Designing an antibody against a histidine kinase domain

The target is a histidine kinase dimerization/phospho-acceptor domain-containing protein from Gammaproteobacteria, possibly represented here by just one domain. The binding site spans helical segments and the loop between them.

Target sequence: TRHLQDQLARHERLSSLGRMVASLAHQIRTPLSAALIYASHLTDEQLPAATHQRFAGRLKERLHELEHQVRDMLVFARGELPLTDRVTPGM

The binder is an antibody Fv, numbered sequentially along each chain.

Starting sequences: VH: QVQLQQSGAELVKPGASVKLSCTPSGFTITGVYIQWVKQRPEQGLEWIGRISPEKGLTKYDPKFQGKATITADTSSNTAYLQLSSLTSEDTAVYYCASHYFDPDTMEYKEYWGQGTTVTVSS VL: DIEMTQSPSSLGVSVGEKVTMSCKSSQNLFNGGFLINYLAWYQQKPGQSPKLLIYWASTRASGVPDRFTGTGSGTDFTLTISSVKAEDLAVYYCQQTLSFPWTFGAGTKLELK

Predicted starting complex, target first:
């Protein structure tokens, strides 16, 4: 009985984690989609040189946003600090 | 005010060549791609090819290789389509169009010329 | 070359009706590396140049009214006009831009009943 209660609590934590993972996946998808768009243009050998620099700069910005979001997720998963709201970083 | 101005209508004889022009106002061709599209009377659209004027690189539909030559002169800010060995099948409206994806706004921008009618008749 | 098949070839409508038209490609237009469907829709009114309506299957070009909606992925695509206006009477073309040569469909003519 106590063993069953521990398993139920574990299942509840896993369910909550699953919902959090889905939310975090959404937050990652937006900058990732933009990065893929920029990358698709950078692979065009005909892309004008001035445009190339702008695409590369924008891609770099999206990759920095992703790095920040992954860092925040790692801090949250360790339980040290709550995740910062999506309003603040990576804009 | 952003426009692509195409050269005027052409009436030409079979076997001749013609060179059509496409000049933007409000932007330079070095920052965009220019494509050419053919439309025979009461028929659909056929893609001829595309040029990157800055790079001078082109892509053609193989059906138009040997018929069409796409060039650009960045000093005059003008793209060209040359059609050679004209036949009645070349009678059509020829459009130029610029396209550009703006990485700052994430918007695809495309402008079309008014078209140039080429009529091949004996 | 990628063949583009549009249906129907013509469609009679009344103002205010919802219409749909189909575009099918001979090859998968979805690029899994960039997660993009390379399919565009164009409108051409009588006597006018073509106008880009939709790119990447579902993204509206700037200034295009929201009654125009592109859907679909892979090989099957649909353009929907939720409530047709008289100014929408035109020929609609799809085009693949996945690989050269870029190719258009034969068009769907939208006519007033």
């Amino acid at each position: 009985t106590r063993h069953l209660q521990d398993q139920l609590a574990r299942h509840e934590r896993l369910s909550s984690l699953g919902r959090m993972v889905a939310s975090l996946a959404h937050q990652i998808r937006t900058p990732l989609s933009a990065a893929l768009i920029y990358a698709s243009h950078l692979t065009d050998e005909q892309l004008p040189a001035a445009t190339h620099q702008r695409f590369a700069g924008r891609l770099k910005e999206r990759l920095h946003e992703l790095e920040h979001q992954v860092r925040d997720m790692l801090v949250f998963a360790r339980g040290e600090l709550p995740l910062t709201d999506r309003v603040t970083p990576g804009m | 005010q952003v426009q692509l101005q195409q050269s005027g209508a052409e009436l030409v004889k079979p076997g001749a060549s013609v060179k059509l022009s496409c000049t933007p106002s409000g932007f330079t061709i070095t920052g965009v791609y220019i494509q050419w599209v053919k439309q025979r009377p009461e028929q659909g659209l056929e893609w001829i090819g595309r040029i990157s004027p800055e790079k001078g690189l082109t892509k053609y539909d193989p059906k138009f290789q040997g018929k069409a030559t796409i060039t650009a002169d960045t000093s005059s800010n003008t793209a060209y389509l040359q059609l050679s060995s004209l036949t009645s099948e070349d009678t059509a409206v020829y459009y130029c169009a610029s396209h550009y994806f703006d990485p700052d706004t994430m918007e695809y921008k495309e402008y079309w010329g008014q078209g140039t009618t080429v009529t091949v008749s004996s | 070359d990628i063949e583009m098949t549009q249906s129907p070839s013509s469609l009679g409508v009344s103002v205010g009706e919802k219409v749909t038209m189909s575009c099918k490609s001979s090859q998968n237009l979805f690029n899994g590396g960039f997660l993009i469907n390379y399919l565009a829709w164009y409108q051409q009114k009588p006597g006018q140049s073509p106008k880009l309506l939709i790119y990447w299957a579902s993204t509206r070009a700037s200034g295009v009214p929201d009654r125009f909606t592109g859907t679909g992925s892979g090989t099957d695509f649909t353009l929907t006009i939720s409530s047709v206006k008289a100014e929408d009477l035109a020929v609609y073309y799809c085009q693949q831009t996945l690989s050269f040569p870029w190719t258009f469909g034969a068009g769907t003519k939208l006519e007033l009943k």

Every structure and binding effect here is computed, not measured. Each mutant is built on, and compared with, the best design so far, called the working design.

1. Heavy-chain Glu54 rests against target Pro48 and Ala49 and hydrogen-bonds to the Ala49 backbone. Is the Glu54Phe mutant predicted to be a stronger binder than the working design, or a weaker one? A weaker one. No reliable bound structure emerges, so its contacts are unknown. A phenyl ring cannot accept that hydrogen bond and may be too bulky here.

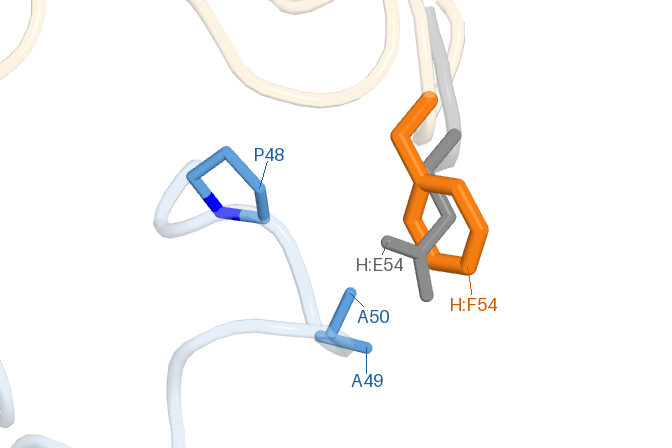
Heavy-chain Glu54Phe beside target Pro48, Ala49 and Ala50, with the old side chain gray, the new one orange and target residues blue. Only one of the repeated predictions is pictured each time, with dashes for its possible hydrogen bonds; some don't hold up in repeat predictions, and the text doesn't count them.

2. Heavy-chain Glu54Asp shortens the same side chain beside target Pro48 and Ala49. Is this mutant predicted to be the better binder? Yes, and it becomes the working design. Aspartate keeps the packing and the hydrogen bond, while new contacts appear elsewhere, including heavy-chain Tyr33 against target Pro48. The shorter acid may hold the backbone with less loss of flexibility.

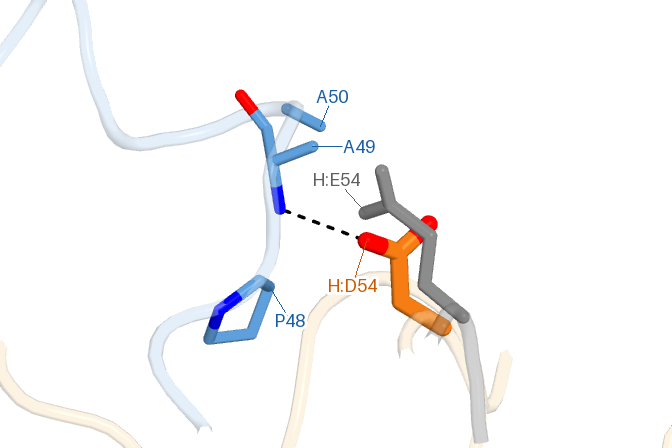
Heavy-chain Glu54Asp beside target Pro48, Ala49 and Ala50.

3. Heavy-chain Leu57 lies against target Gln46 and hydrogen-bonds to it through its own backbone. How does Leu57Ile change predicted binding? It leaves binding about as is, and leucine stays. Isoleucine preserves these interactions, although heavy-chain Tyr108 loses touch with target His41. The branching of this side chain seems to matter little.

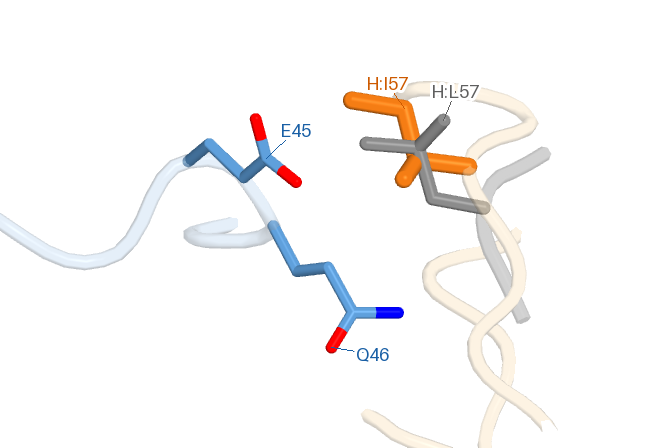
Heavy-chain Leu57Ile beside target Glu45 and Gln46.

4. Heavy-chain Pro103 sits against target Tyr38, Arg54 and Phe55, and its backbone hydrogen-bonds to Tyr38. Does Pro103Asp improve the modelled fit with the target? Yes, predicted binding improves, and the replacement joins Asp54 in the working design. Aspartate retains the packing and forms salt bridges with target Arg54 and Arg58. Pairing with this positive patch probably outweighs the loss of the Tyr38 hydrogen bond and of some contacts along the target loop.

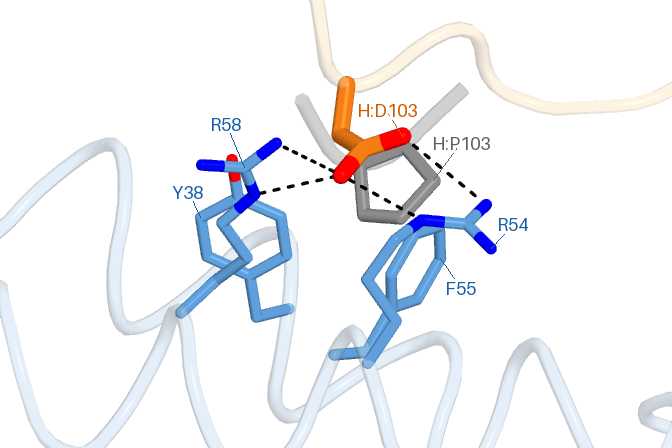
Heavy-chain Pro103Asp beside target Tyr38, Arg54, Phe55 and Arg58.

5. Heavy-chain Gly31 only grazes target Pro48 and Thr51. Should we expect Gly31Asp to bind more strongly than the working design, or more weakly? Neither; predicted binding is equivalent, so glycine stays. Aspartate remains just as peripheral, and its charge apparently finds no partner.

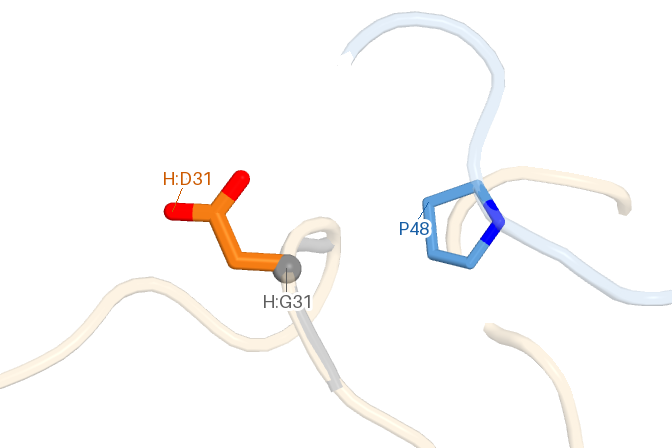
Heavy-chain Gly31Asp beside target Pro48.

6. In the working design, heavy-chain Leu57 now holds target Gln46 only through a backbone hydrogen bond. Is Leu57Trp predicted to be the better binder? No, it is comparable and is not kept. Tryptophan lies across target Glu45 and Gln46, but the backbone bond disappears and neighboring contacts shift. Gains and losses may cancel at this tolerant position.

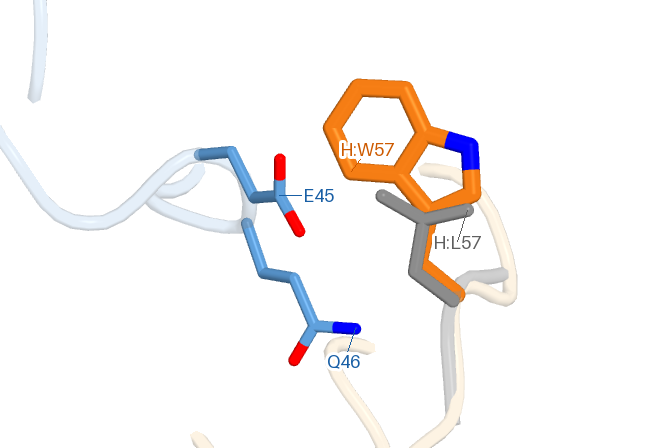
Heavy-chain Leu57Trp beside target Glu45 and Gln46.

7. Heavy-chain Ser52 nestles against target Gln46 and hydrogen-bonds to its backbone. What does Ser52Ile do to predicted binding? It erodes binding severely, and serine stays. The complex cannot be modelled with confidence, so the cause is uncertain. Isoleucine has no hydroxyl for the bond, and its branched bulk probably crowds the target loop.

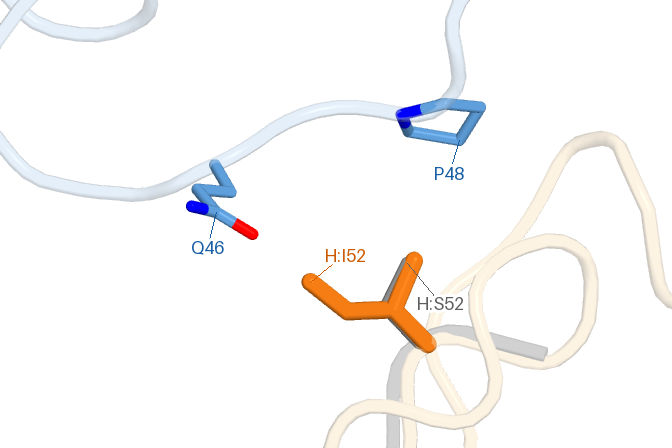
Heavy-chain Ser52Ile beside target Gln46 and Pro48.

8. Light-chain Tyr38 makes only glancing contact with target Ser40. Does the light-chain Tyr38Ser replacement improve complementarity? No, predicted binding worsens, and tyrosine stays. Serine makes no lasting contact with the target, and several heavy-chain contacts rearrange. Losing so faint a touch hardly explains the result; the ring may instead support the surrounding antibody loops.

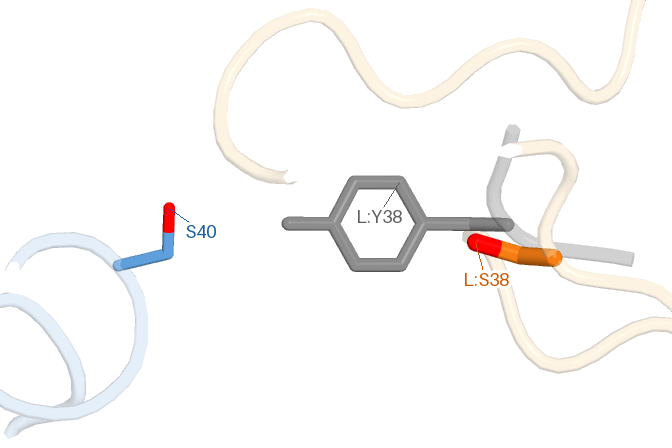
Light-chain Tyr38Ser beside target Ser40.

9. Heavy-chain Asp103 packs against target Tyr38, Arg54 and Phe55 and pairs with the charges of Arg54 and Arg58. Which better describes the Asp103Val mutant, a stronger predicted binder or a weaker one? A weaker one, so aspartate stays. Valine contacts all these residues and restores the backbone hydrogen bond to target Tyr38, but it cannot form salt bridges. With both proline and valine trailing aspartate, negative charge appears to be what this position rewards.

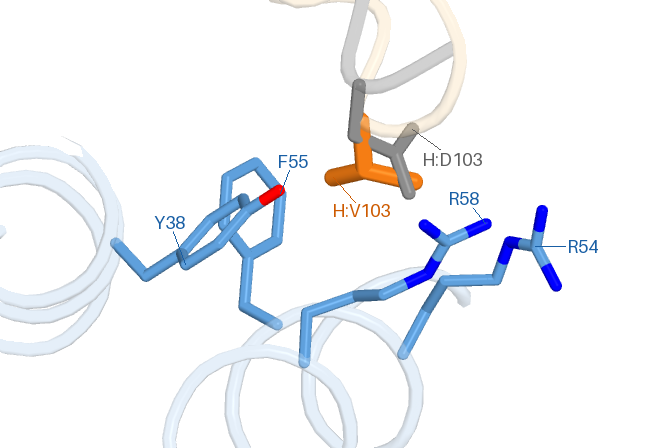
Heavy-chain Asp103Val beside target Tyr38, Arg54, Phe55 and Arg58.

10. Heavy-chain Ile51 just brushes target Gln46. Is Ile51Lys predicted to be the better binder? No, it is comparable, and isoleucine stays. Lysine is equally remote from the target. Heavy-chain Leu57 and Lys59 gain packing on target Glu45, while heavy-chain Lys55 loses a hydrogen bond. The new charge seems poorly placed to reach the loop's acids.

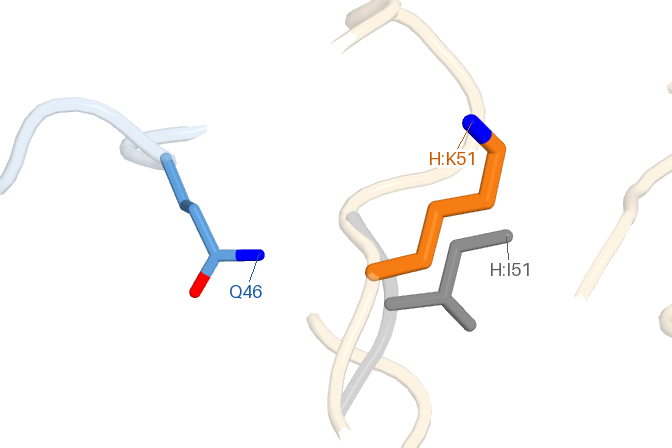
Heavy-chain Ile51Lys beside target Gln46.

11. Heavy-chain Tyr33 hydrogen-bonds to target Asp44 and packs against Asp44, Gln46, Leu47 and Pro48. How does Tyr33Arg affect predicted binding? It erodes binding, and tyrosine stays. Arginine forms a salt bridge with Asp44 and still lies along the rest of that stretch. A flexible side chain may fit the loop less snugly than a flat ring, and heavy-chain Arg50 already pairs with this acid, so another positive charge may add little.

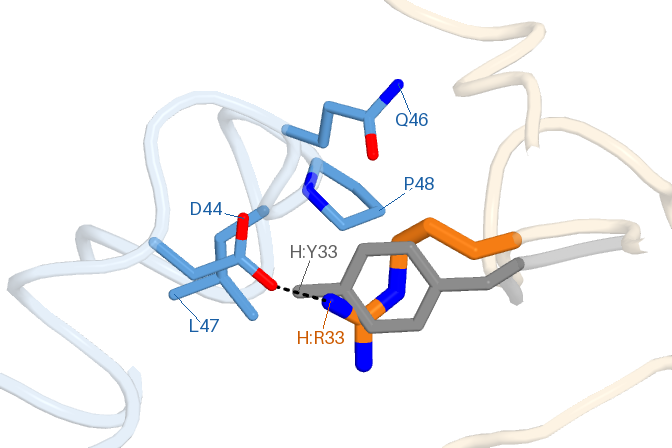
Heavy-chain Tyr33Arg beside target Asp44, Gln46, Leu47 and Pro48.

12. Heavy-chain Asp104 forms a salt bridge with target Arg58. Does Asp104Tyr make the interface more complementary? No, predicted binding is essentially unchanged, and the replacement is not adopted. Tyrosine has no persistent contact with the target. The lost bridge seems dispensable, perhaps because heavy-chain Asp103 also engages Arg58.

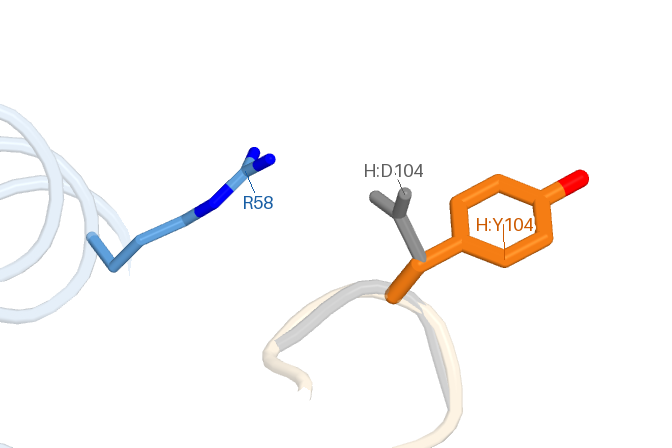
Heavy-chain Asp104Tyr beside target Arg58.

13. Heavy-chain Phe101 packs against target Ile37, His41 and Phe55. Is Phe101Val expected to bind more strongly than the working design, or more weakly? Far more weakly, so phenylalanine stays. Valine still touches His41 and Phe55 but no longer reaches Ile37, and heavy-chain Asp103 loses its packing on target Tyr38. The smaller side chain probably leaves a largely hydrophobic patch underfilled.

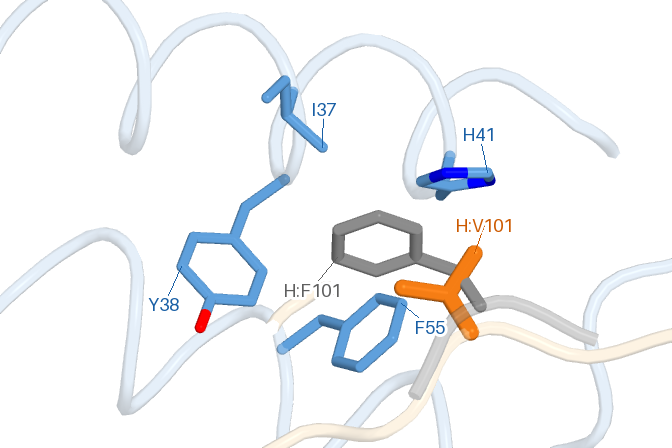
Heavy-chain Phe101Val beside target Ile37, Tyr38, His41 and Phe55.

14. Heavy-chain Tyr33 lays its ring along the target loop and offers its hydroxyl to target Asp44. Is Tyr33Phe predicted to be the better binder? No, it is comparable, and tyrosine stays. Phenylalanine gives up the hydrogen bond but keeps the packing on target Asp44, Gln46, Leu47 and Pro48. Taken with the arginine mutant, this suggests that the aromatic ring matters more than a polar link to Asp44.

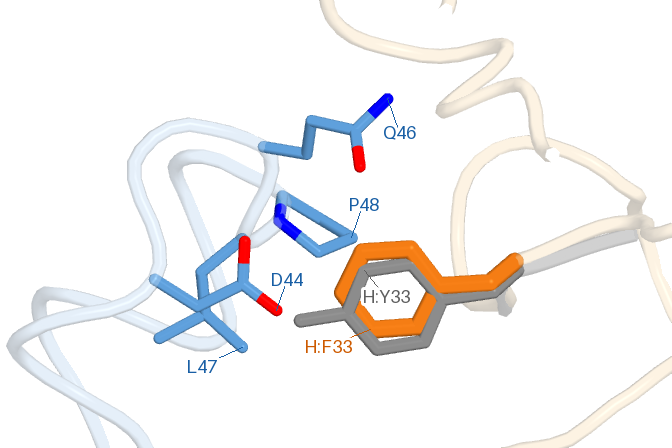
Heavy-chain Tyr33Phe beside target Asp44, Gln46, Leu47 and Pro48.

15. Heavy-chain Asp104Glu lengthens the acid that pairs with target Arg58. What does this do to predicted binding? It leaves binding much as it is, and aspartate stays. Despite keeping the charge, glutamate makes no stable contact with the target. As with tyrosine at this position, the salt bridge appears to contribute little.

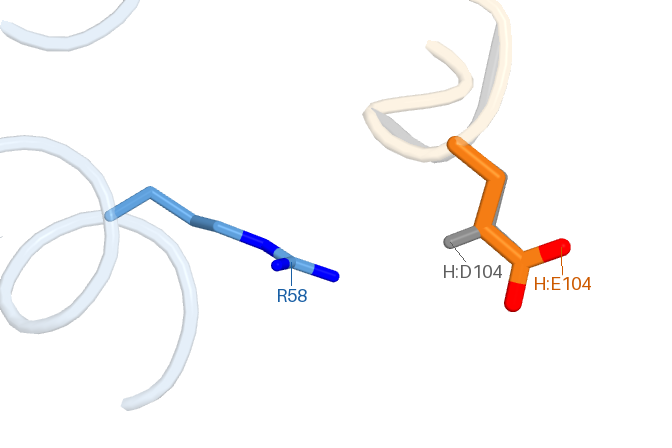
Heavy-chain Asp104Glu beside target Arg58.

The best design overall carries heavy-chain Glu54Asp and Pro103Asp. It is predicted to bind far better than the starting antibody, though confidence in its modelled interface is only moderate.

Final sequences: VH: QVQLQQSGAELVKPGASVKLSCTPSGFTITGVYIQWVKQRPEQGLEWIGRISPDKGLTKYDPKFQGKATITADTSSNTAYLQLSSLTSEDTAVYYCASHYFDDDTMEYKEYWGQGTTVTVSS VL: DIEMTQSPSSLGVSVGEKVTMSCKSSQNLFNGGFLINYLAWYQQKPGQSPKLLIYWASTRASGVPDRFTGTGSGTDFTLTISSVKAEDLAVYYCQQTLSFPWTFGAGTKLELK

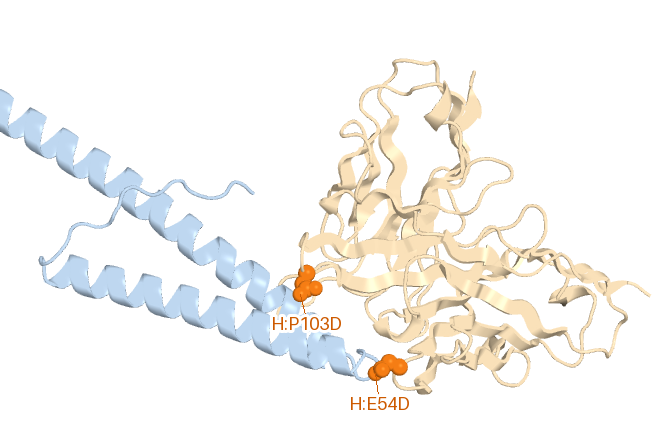
The whole final complex, with the target pale blue, the binder pale orange and side chains that differ from the start shown as orange spheres.

On the target's helices, the predictions favor a large aromatic side chain at heavy-chain 101, covering target Ile37, His41 and Phe55, and an aspartate at heavy-chain 103, facing target Arg54 and Arg58. Along the target loop, they favor a ring at heavy-chain 33, either tyrosine or phenylalanine. They also favor short hydrogen-bonding side chains that meet the target's backbone: serine at heavy-chain 52 and aspartate at heavy-chain 54. Light-chain Tyr38 is worth keeping despite its faint contact, while heavy-chain 31, 51, 57 and 104 tolerate the replacements tried without predicted gain.

The predictions argue against hydrophobic bulk at heavy-chain 52 or 54, shrinking heavy-chain 101, removing the charge at heavy-chain 103, and trading the ring at heavy-chain 33 for arginine. A salt bridge is no guarantee of benefit: this target seems to reward one where the packing around it is preserved and its partner's charge is not already well served.